The target was the bacterial ethyl tert-butyl ether degradation protein EthD: MVKIVFCLRRNPAMSTEEFQDYWRNRHASLVAERAASLGILRYVQSHRLQTAAFDYMADERGCHVPPYDGVAELWFGSEKVLTRTKAPPEAALEATRDLIADEARFIDLQNSPIFVAVEHEIL

The starting binder was a nanobody: DVQLQESGGGLVQAGGSLRLSCAASGSSLTEFTAGWWRQAPGKEREFVARIDRFGTINLADSVKGRFTISIDSAENTLALQMNRLKPEDTAVYYCFAGMLFLYWGQGTQVTVSS

Predicted complex (target, then binder):
């Protein structure tokens, strides 16, 4: 099993509240509706808490990179779901176009890393 | 969906040139990151070149200055112009395109003799 990890910085034209609402209530529905056609087995959004109470954790470690506004995680059955020798159905291509177009509405794409990962459960 | 078909491979002497072509049917290649991988006998696949939907080009260090990648949007074809070919460039060359999913062509053989 593999997952896509998308580390989001909000579109600077949006407030934090606008970003969180759009992501959870608008974009999430688009993902959920298209999950079967894309082979997404699980979808999780982690929204950064709007508090300075935890800023000391970064200070104590000397972490200088600004935190992301959230993290999206999408699980797939295997790496081979993402890399293909046959073209996927048109519905999967259309779903991909829809999600990429919608991501541009609320994500600062230039500053938002995305990668594929494998999990190692430690606890 | 996107179907990819490579052509233009063959046998060439060292120092020569070849132009590979990849015809795409369905969606426009300009919507994708498109490029070329190669695999020599007994080796892992190696990145060669790609062009993204913004027109940004990335080339492997081993081919910089010798290879050029381009898209003809009117013909919906991806091209790899290979100049000053070396025996080390001998491989099967695969066209690819990707958004979420990565698609591959069937490959075309390039053989560079000394």
């Amino acid at each position: 099993m593999v997952k896509i990890v998308f580390c989001l910085r909000r579109n600077p034209a949006m407030s934090t509240e606008e970003f969180q609402d759009y992501w959870r209530n608008r974009h999430a529905s688009l993902v959920a509706e298209r999950a079967a056609s894309l082979g997404i087995l699980r979808y999780v959004q982690s929204h950064r808490l709007q508090t300075a109470a935890f800023d000391y954790m970064a200070d104590e470690r000397g972490c200088h990179v600004p935190p992301y506004d959230g993290v999206a995680e999408l699980w797939f059955g295997s790496e081979k779901v993402l890399t293909r020798t046959k073209a996927p159905p048109e519905a999967a291509l259309e779903a991909t176009r829809d999600l990429i177009a919608d991501e541009a509405r609320f994500i600062d794409l230039q500053n938002s890393p995305i990668f594929v990962a494998v999990e190692h459960e430690i606890l | 969906d996107v179907q990819l078909q490579e052509s233009g491979g063959g046998l060439v002497q060292a120092g020569g040139s070849l132009r590979l072509s990849c015809a795409a049917s369905g969606s426009s290649l300009t919507e994708f990151t498109a490029g070329w991988w190669r695999q020599a006998p007994g080796k892992e696949r190696e990145f060669v070149a790609r062009i993204d939907r913004f027109g940004t080009i990335n080339l492997a260090d081993s081919v910089k200055g010798r290879f050029t990648i381009s898209i003809d949007s009117a013909e919906n074809t991806l091209a790899l112009q290979m100049n000053r070919l070396k025996p080390e460039d001998t491989a099967v060359y695969y066209c690819f395109a990707g958004m979420l999913f990565l698609y591959w062509g069937q490959g075309t053989q390039v053989t560079v003799s000394s």

Residues are numbered sequentially along each chain, without an antibody numbering scheme. All structures and outcomes described here are model predictions, and none was tested by experiment.

The site on EthD combined hydrophobic helix residues, including Leu38, Leu82, Leu93 and Ile100, with the charged Arg97 and a loop beginning at Arg84. The nanobody met it mainly through CDR3, its third binding loop. Binder Met99 lay against target Thr96, Arg97 and Ile100, while binder Leu100 and Phe101 both touched target Leu38 and Leu82. Binder Leu102 hydrogen-bonded to the target's backbone, and binder Tyr103 covered target Ala87, Pro88 and Leu93. From CDR1, Ser27 and Glu31 engaged target Arg97, and the binder's Asp1 lay beside target Ala87 and Glu90.

## Trial 1: L100D

With L100D, predicted binding weakened relative to the starting design. Binder Leu100 had rested against target Leu38, Leu82 and Thr96, whereas the variant could not be placed reliably. Aspartate is costly to remove from water, and this largely nonpolar patch probably offered its charge little in return. The starting design remained the current lead.

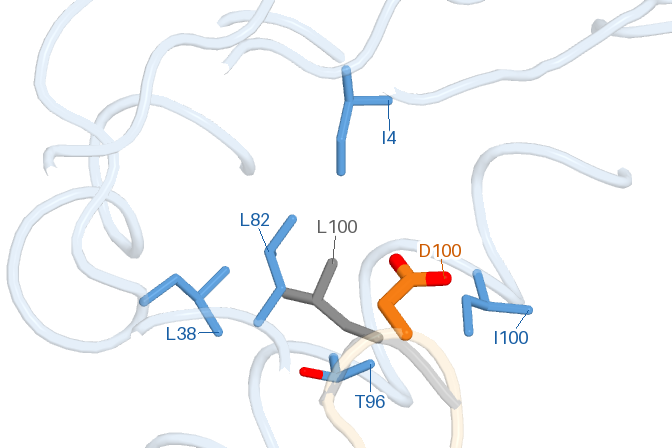
L100D beside target Ile4, Leu38, Leu82, Thr96 and Ile100, with the old side chain in gray, the new one in orange and target residues in blue. Dashes in these pictures mark polar contacts in a single prediction; only those that persist from model to model count as bonds in the text.

## Trial 2: L102Y

The predicted effect of L102Y was to weaken binding greatly. Binder Leu102 had touched target Thr83 and formed backbone-to-backbone hydrogen bonds with target Leu82 and Arg84. No dependable complex emerged for the variant. Tyrosine can make the same backbone bonds, so the difficulty may have lain in fitting its ring into the loop as it then stood.

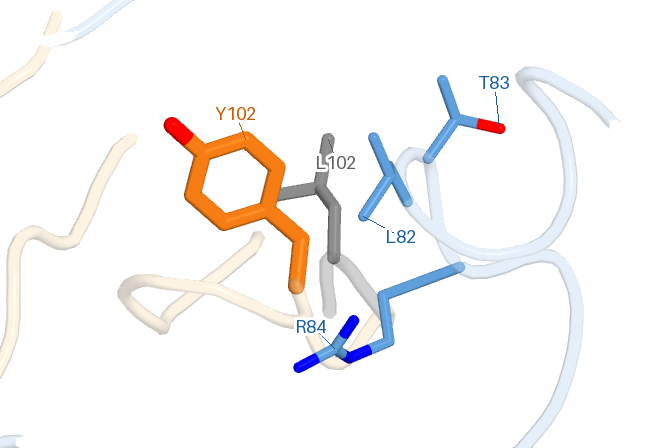
L102Y beside target Leu82, Thr83 and Arg84.

## Trial 3: F101D

Following F101D, computed affinity fell sharply against the current lead. The ring of binder Phe101 had contacted target Leu38, Val81, Leu82, Arg84 and Pro88, and the variant's position was uncertain. Replacing a broad ring with a short, charged group among mostly hydrophobic neighbours probably cost more than any attraction to Arg84 could repay.

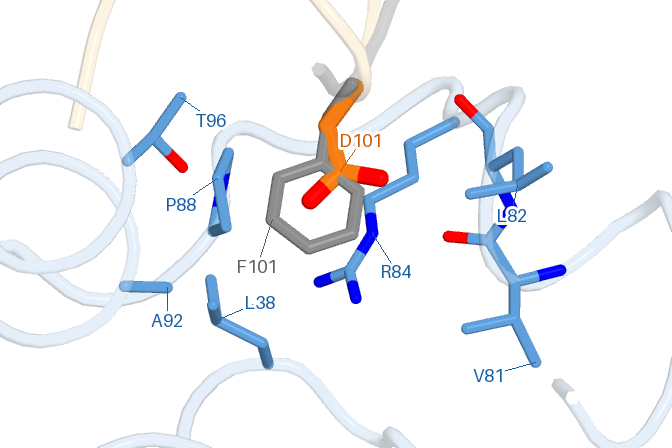
F101D laid onto the earlier design's pose, with target Leu38, Val81, Leu82, Arg84, Pro88, Ala92 and Thr96.

## Trial 4: F101H

Binding after F101H was predicted to be stronger. Binder His101 kept phenylalanine's contacts with target Leu38 and Leu82, gave up those with Val81, Arg84 and Pro88, and added a hydrogen bond to the backbone of Leu38. Binder Leu102 lost its backbone bond to target Arg84.

Histidine offers a flat ring with polar nitrogens, so it plausibly preserved enough packing while satisfying a backbone group that phenylalanine could not. The F101H variant became the current lead.

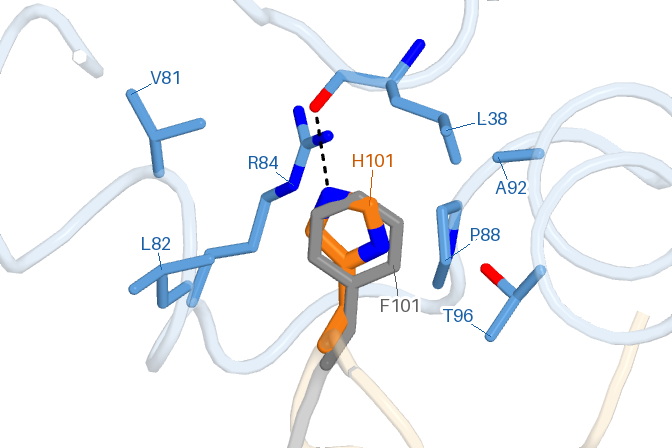
F101H among target Leu38, Val81, Leu82, Arg84, Pro88, Ala92 and Thr96.

## Trial 5: F32M and L100N

With F32M and L100N, modelled binding weakened greatly. In the current lead, binder Phe32 touched target Leu93, and binder Leu100 still met target Leu38, Leu82 and Thr96. The variant had no trustworthy placement. Asparagine, like aspartate earlier, may have been too polar for position 100, although its effect could not be separated from that of F32M.

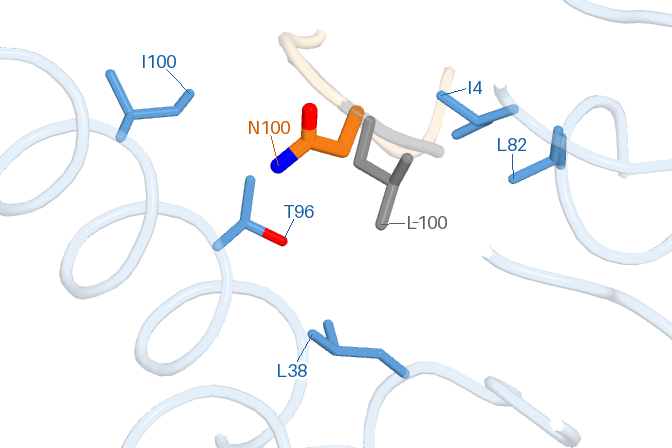
L100N laid onto the earlier design's pose, with target Ile4, Leu38, Leu82, Thr96 and Ile100.

## Trial 6: S27G and F32Y

Together, S27G and F32Y greatly weakened predicted binding. Binder Ser27 had hydrogen-bonded to target Arg97, and binder Phe32 had leaned on target Leu93. The new contacts could not be established. The pair removed a bonding hydroxyl at one position and added a hydroxyl near a nonpolar partner at the other, and either change could have contributed.

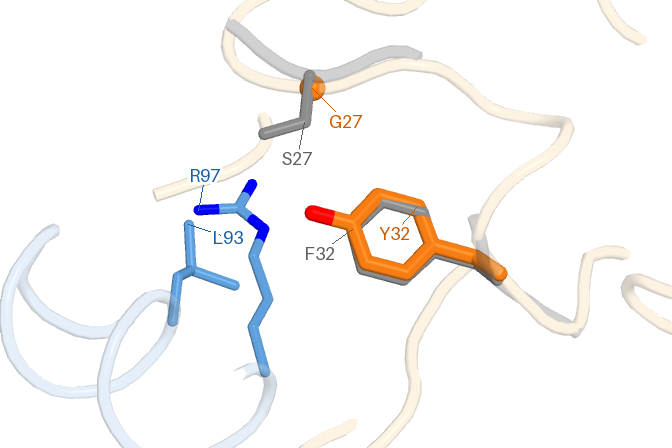
S27G and F32Y laid onto the earlier design's pose, with target Leu93 and Arg97.

## Trial 7: N58T

Following N58T, computed affinity stayed about level with that of the current lead. Neither asparagine nor threonine at this position in the binder's CDR2 made a persistent contact with EthD, which probably explained the indifference. The edit was not carried forward.

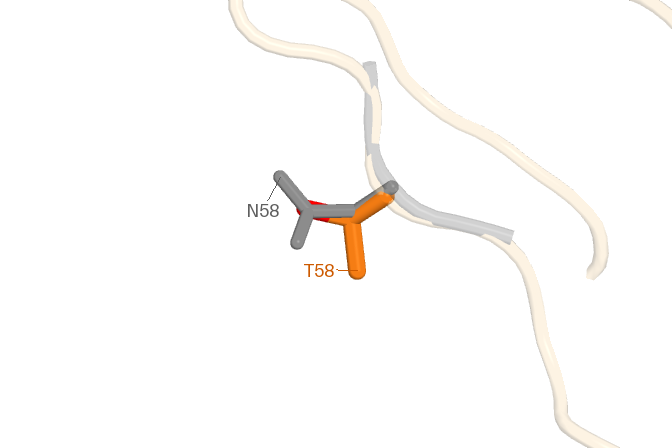
N58T, with no target residue close enough to be drawn.

## Trial 8: H101L and L102I

Binding after H101L and L102I was predicted to be far weaker, and the bound arrangement was unresolved. Leucine could not reproduce the side-chain hydrogen bond from binder His101 to target Leu38. Isoleucine, which branches close to the main chain, may also have disturbed binder position 102, where leucine had bonded to target Leu82 and touched Thr83. Neither edit was tried alone.

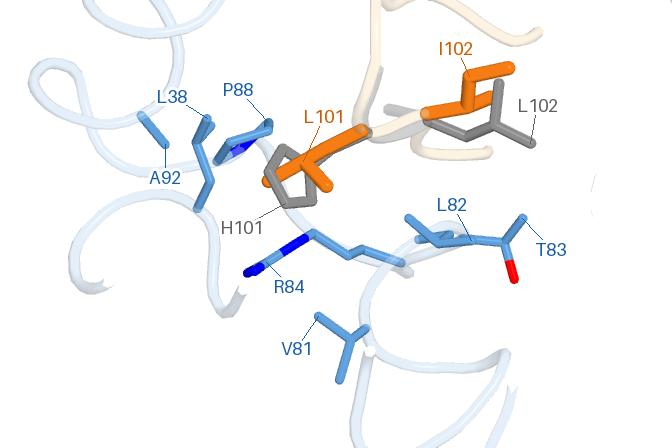
H101L and L102I with target Leu38, Val81, Leu82, Thr83, Arg84, Pro88 and Ala92.

## Trial 9: L102Y beside His101

With L102Y, now made in the design carrying His101, predicted binding again weakened greatly. Binder Leu102 had provided a backbone bond to target Leu82 and contact with Thr83, but the variant could not be positioned with confidence. Histidine next door was apparently not enough to accommodate tyrosine.

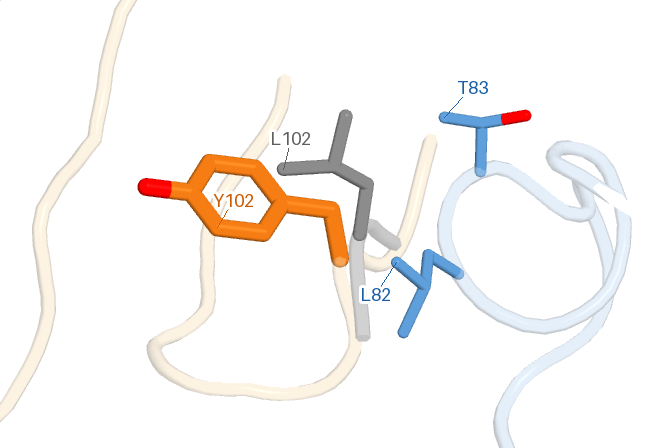
L102Y laid onto the earlier design's pose, with target Leu82 and Thr83.

## Trial 10: L102K

The modelled effect of L102K was a large loss of binding. The same contacts with target Leu82 and Thr83 were at stake, and no reliable complex showed their fate. Lysine may have packed less well than leucine, or its positive charge may have been unwelcome near target Arg84.

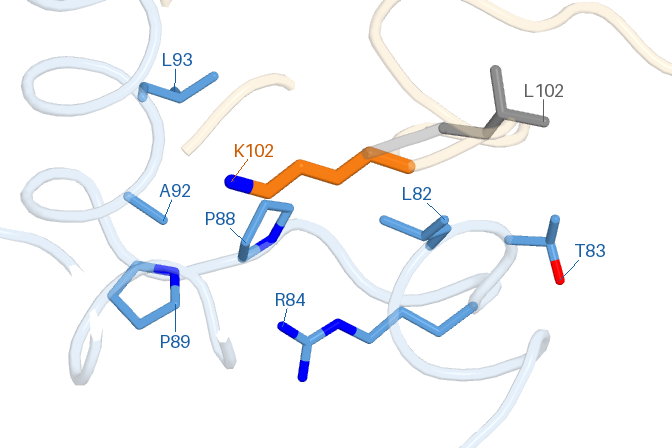
L102K laid onto the earlier design's pose, with target Leu82, Thr83, Arg84, Pro88, Pro89, Ala92 and Leu93.

## Trial 11: F32L and Y103I

Following F32L and Y103I, predicted affinity decreased relative to the current lead. Binder Phe32 and Tyr103 had both touched target Leu93, and neither replacement did. Leu32 had no lasting target contact, while Ile103 kept target Pro88 and exchanged Ala87 for Lys86.

Elsewhere, binder Leu100 reached target Phe76, binder His101 reached target Val81, and binder Leu102 gained a backbone bond with target Thr85. Binder Asp1 and Ser27 lost their hydrogen bonds to target Glu90 and Arg97, respectively. The new contacts apparently did not make up for the losses.

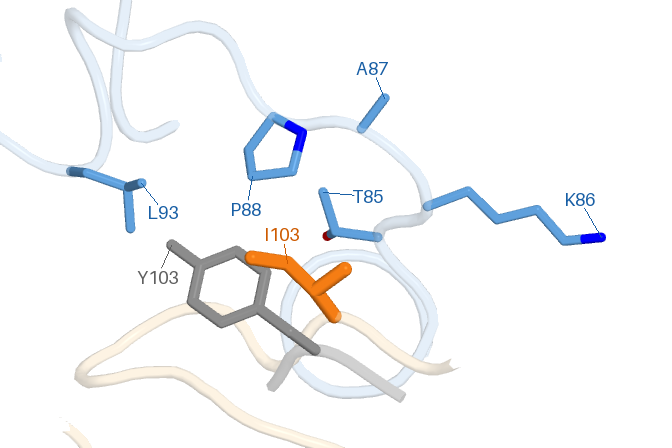
Y103I with target Thr85, Lys86, Ala87, Pro88 and Leu93.

## Trial 12: G98A and L102Y

Binding after G98A and L102Y was predicted to be far stronger. The contacts did not explain the gain. Binder Ala98, like the glycine before it, had no regular contact with EthD, and binder Tyr102 retained leucine's backbone bond to target Leu82 and its contact with Thr83. Binder Asp1 lost its backbone hydrogen bond to target Glu90.

The comparison with trial 9 was more informative, since the two variants differed only by G98A. Alanine restricts a backbone more than glycine does, and it may have steadied CDR3 in a shape that suited tyrosine. Whether it would have helped alone was not tested. Both edits joined F101H in the current lead.

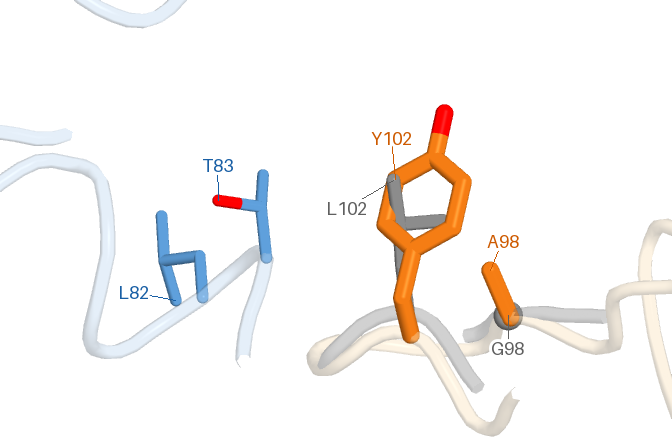
G98A and L102Y with target Leu82 and Thr83.

## Trial 13: L100F and Y102M

With L100F and Y102M, computed binding weakened greatly against the new lead, and the variant's placement was doubtful. Phenylalanine may have been too bulky where binder Leu100 had fitted against target Leu38, Leu82 and Thr96. Alternatively, flexible methionine may have been a poor substitute for binder Tyr102 at target Thr83. Hydrophobic character alone did not suffice for this pair.

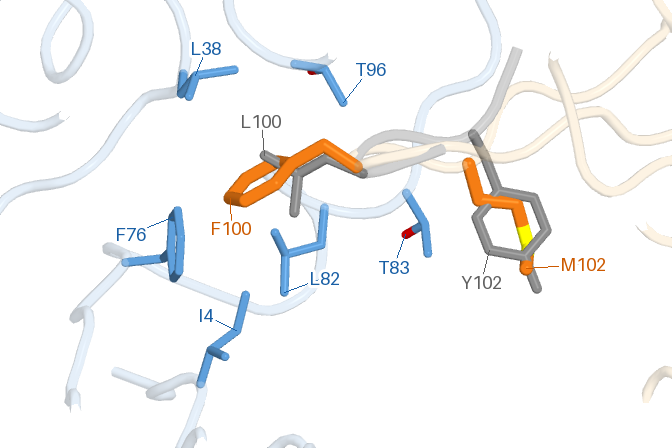
L100F and Y102M with target Ile4, Leu38, Phe76, Leu82, Thr83 and Thr96.

## Trial 14: E31P

The predicted effect of E31P was to weaken binding severely. Binder Glu31 had formed a salt bridge with target Arg97, and the variant yielded no convincing complex. Proline removed the negative charge and could also have distorted CDR1, so the loss may have had more than one cause.

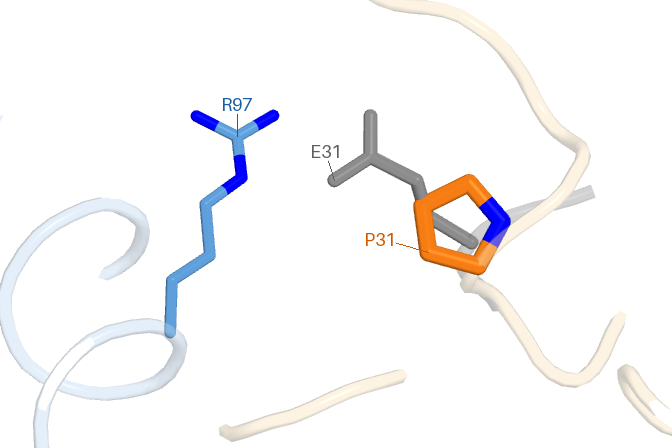
E31P laid onto the earlier design's pose, with target Arg97.

## Trial 15: S27G

Following S27G, modelled affinity dropped far below that of the current lead. Binder Ser27 had hydrogen-bonded to target Arg97, and without it the nanobody could not be reliably positioned. Glycine lacks the hydroxyl and probably also loosened CDR1. Unlike trial 6, this trial isolated the edit, showing how much the prediction depended on one small residue.

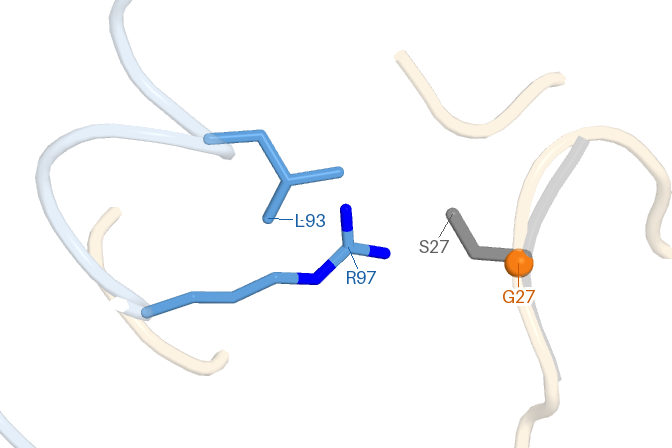
S27G laid onto the earlier design's pose, with target Leu93 and Arg97.

## Trial 16: E31Y and M99H

Binding after E31Y and M99H was computed to be far weaker, with no clear bound geometry. Tyrosine could not replace the salt bridge from binder Glu31 to target Arg97. Binder Met99 had stretched across target Leu93, Thr96, Arg97 and Ile100, a helical surface that a stiffer, more polar histidine might follow poorly. The share of each edit remained unknown.

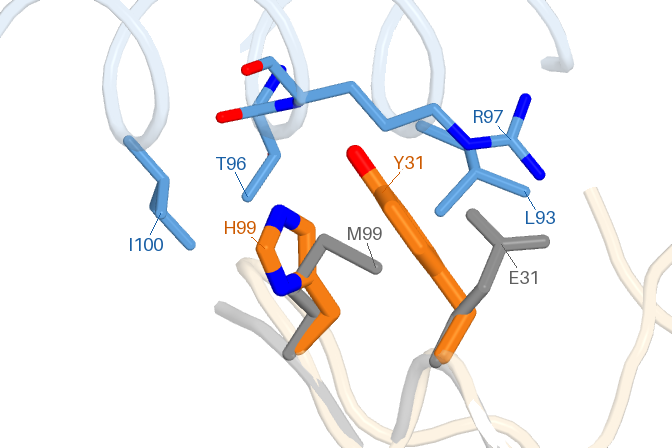
E31Y and M99H laid onto the earlier design's pose, with target Leu93, Thr96, Arg97 and Ile100.

## Trial 17: E31R and Y103D

With E31R and Y103D, predicted binding weakened greatly, and no new contacts could be assigned with confidence. E31R reversed the charge that had paired with target Arg97. Y103D put a carboxylate where the binder's ring had covered target Pro88 and Leu93. Both repulsion and lost hydrophobic packing were plausible causes.

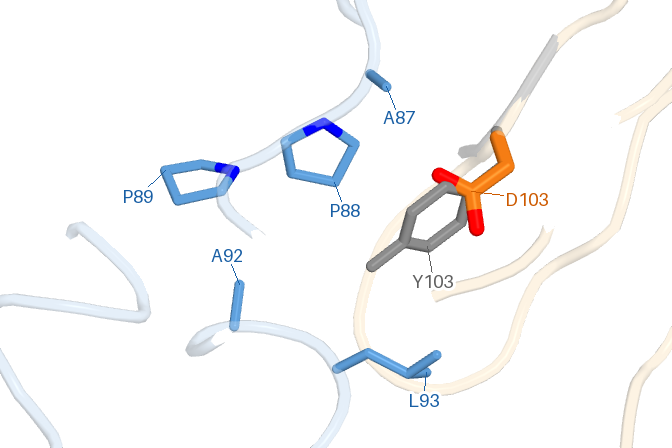
Y103D laid onto the earlier design's pose, with target Ala87, Pro88, Pro89, Ala92 and Leu93.

## Trial 18: Y103I

On its own, Y103I weakened modelled binding. Binder Tyr103 had spanned target Pro88 and Leu93, whereas isoleucine reached only Pro88. Binder Met99 also lost touch with Leu93. As in trial 11, the decline accompanied reduced coverage of this target leucine, suggesting that tyrosine's reach mattered.

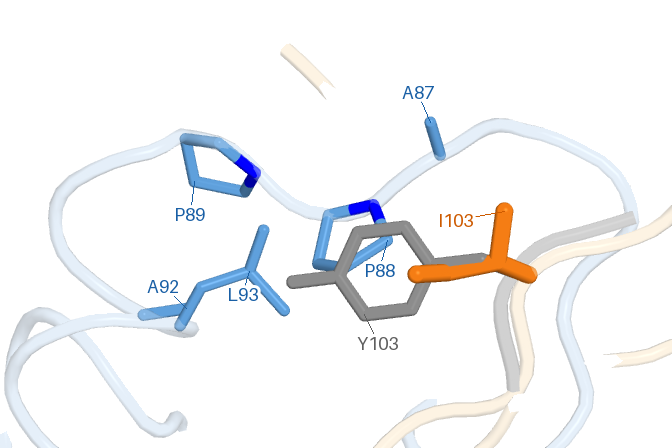
Y103I with target Ala87, Pro88, Pro89, Ala92 and Leu93.

## Trial 19: Y102W and Y103F

Following Y102W and Y103F, predicted affinity decreased sharply relative to the current lead. Binder Trp102 kept the contacts with target Leu82 and Thr83 and added a backbone bond with Arg84. Binder Phe103 kept target Pro88 but left Leu93 for Arg84, Lys86 and Ala87.

Binder His101 and Trp104 also gained contact with target Arg84. However, Trp104 lost its hydrogen bond to the backbone of target Thr83, and binder Met99 parted from target Ile100. This shift from the target's helix toward its loop seemed a poor exchange, though it could not be assigned to either edit alone.

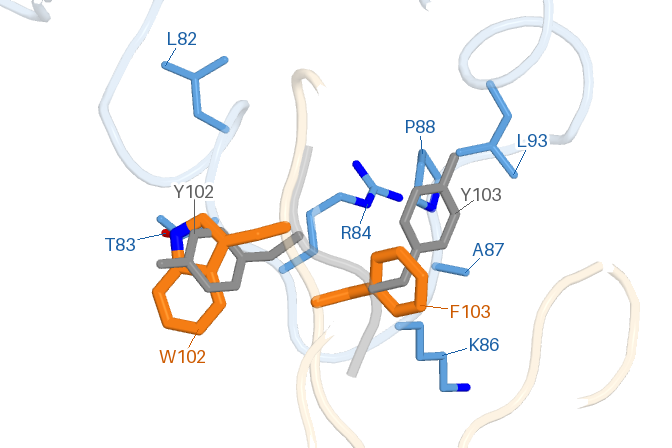
Y102W and Y103F with target Leu82, Thr83, Arg84, Lys86, Ala87, Pro88 and Leu93.

## The final design and the site's preferences

The best design was that of trial 12, carrying G98A, F101H and L102Y: DVQLQESGGGLVQAGGSLRLSCAASGSSLTEFTAGWWRQAPGKEREFVARIDRFGTINLADSVKGRFTISIDSAENTLALQMNRLKPEDTAVYYCFAAMLHYYWGQGTQVTVSS

It was predicted to bind far better than the starting design, with moderate confidence in its modelled interface.

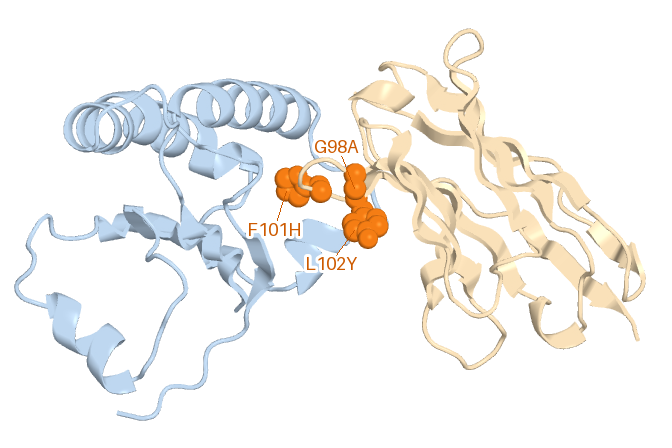
The final complex, with the target in pale blue, the binder in pale orange and the side chains that differ from the start as orange spheres.

The predictions favored a closely fitted CDR3. At binder position 100 they preferred leucine, against target Leu38, Leu82 and Thr96, and at 101 a histidine able both to pack and to bond to the backbone of Leu38. Binder position 102 paired with the backbone of target Leu82, and tyrosine was favored there only alongside binder Ala98. The binder's flexible Met99 and aromatic Phe32 and Tyr103 covered target Leu93, while its framework Trp104, never edited, bonded to the backbone of target Thr83 and Arg84. At target Arg97, the favored partners were a hydroxyl at binder position 27 and a negative charge at 31.

The predictions disfavored aspartate at binder positions 100 and 101, lysine at 102, and the removal of either polar partner of target Arg97. They also disfavored changes that gave up contact with target Leu93, even when new contacts formed elsewhere.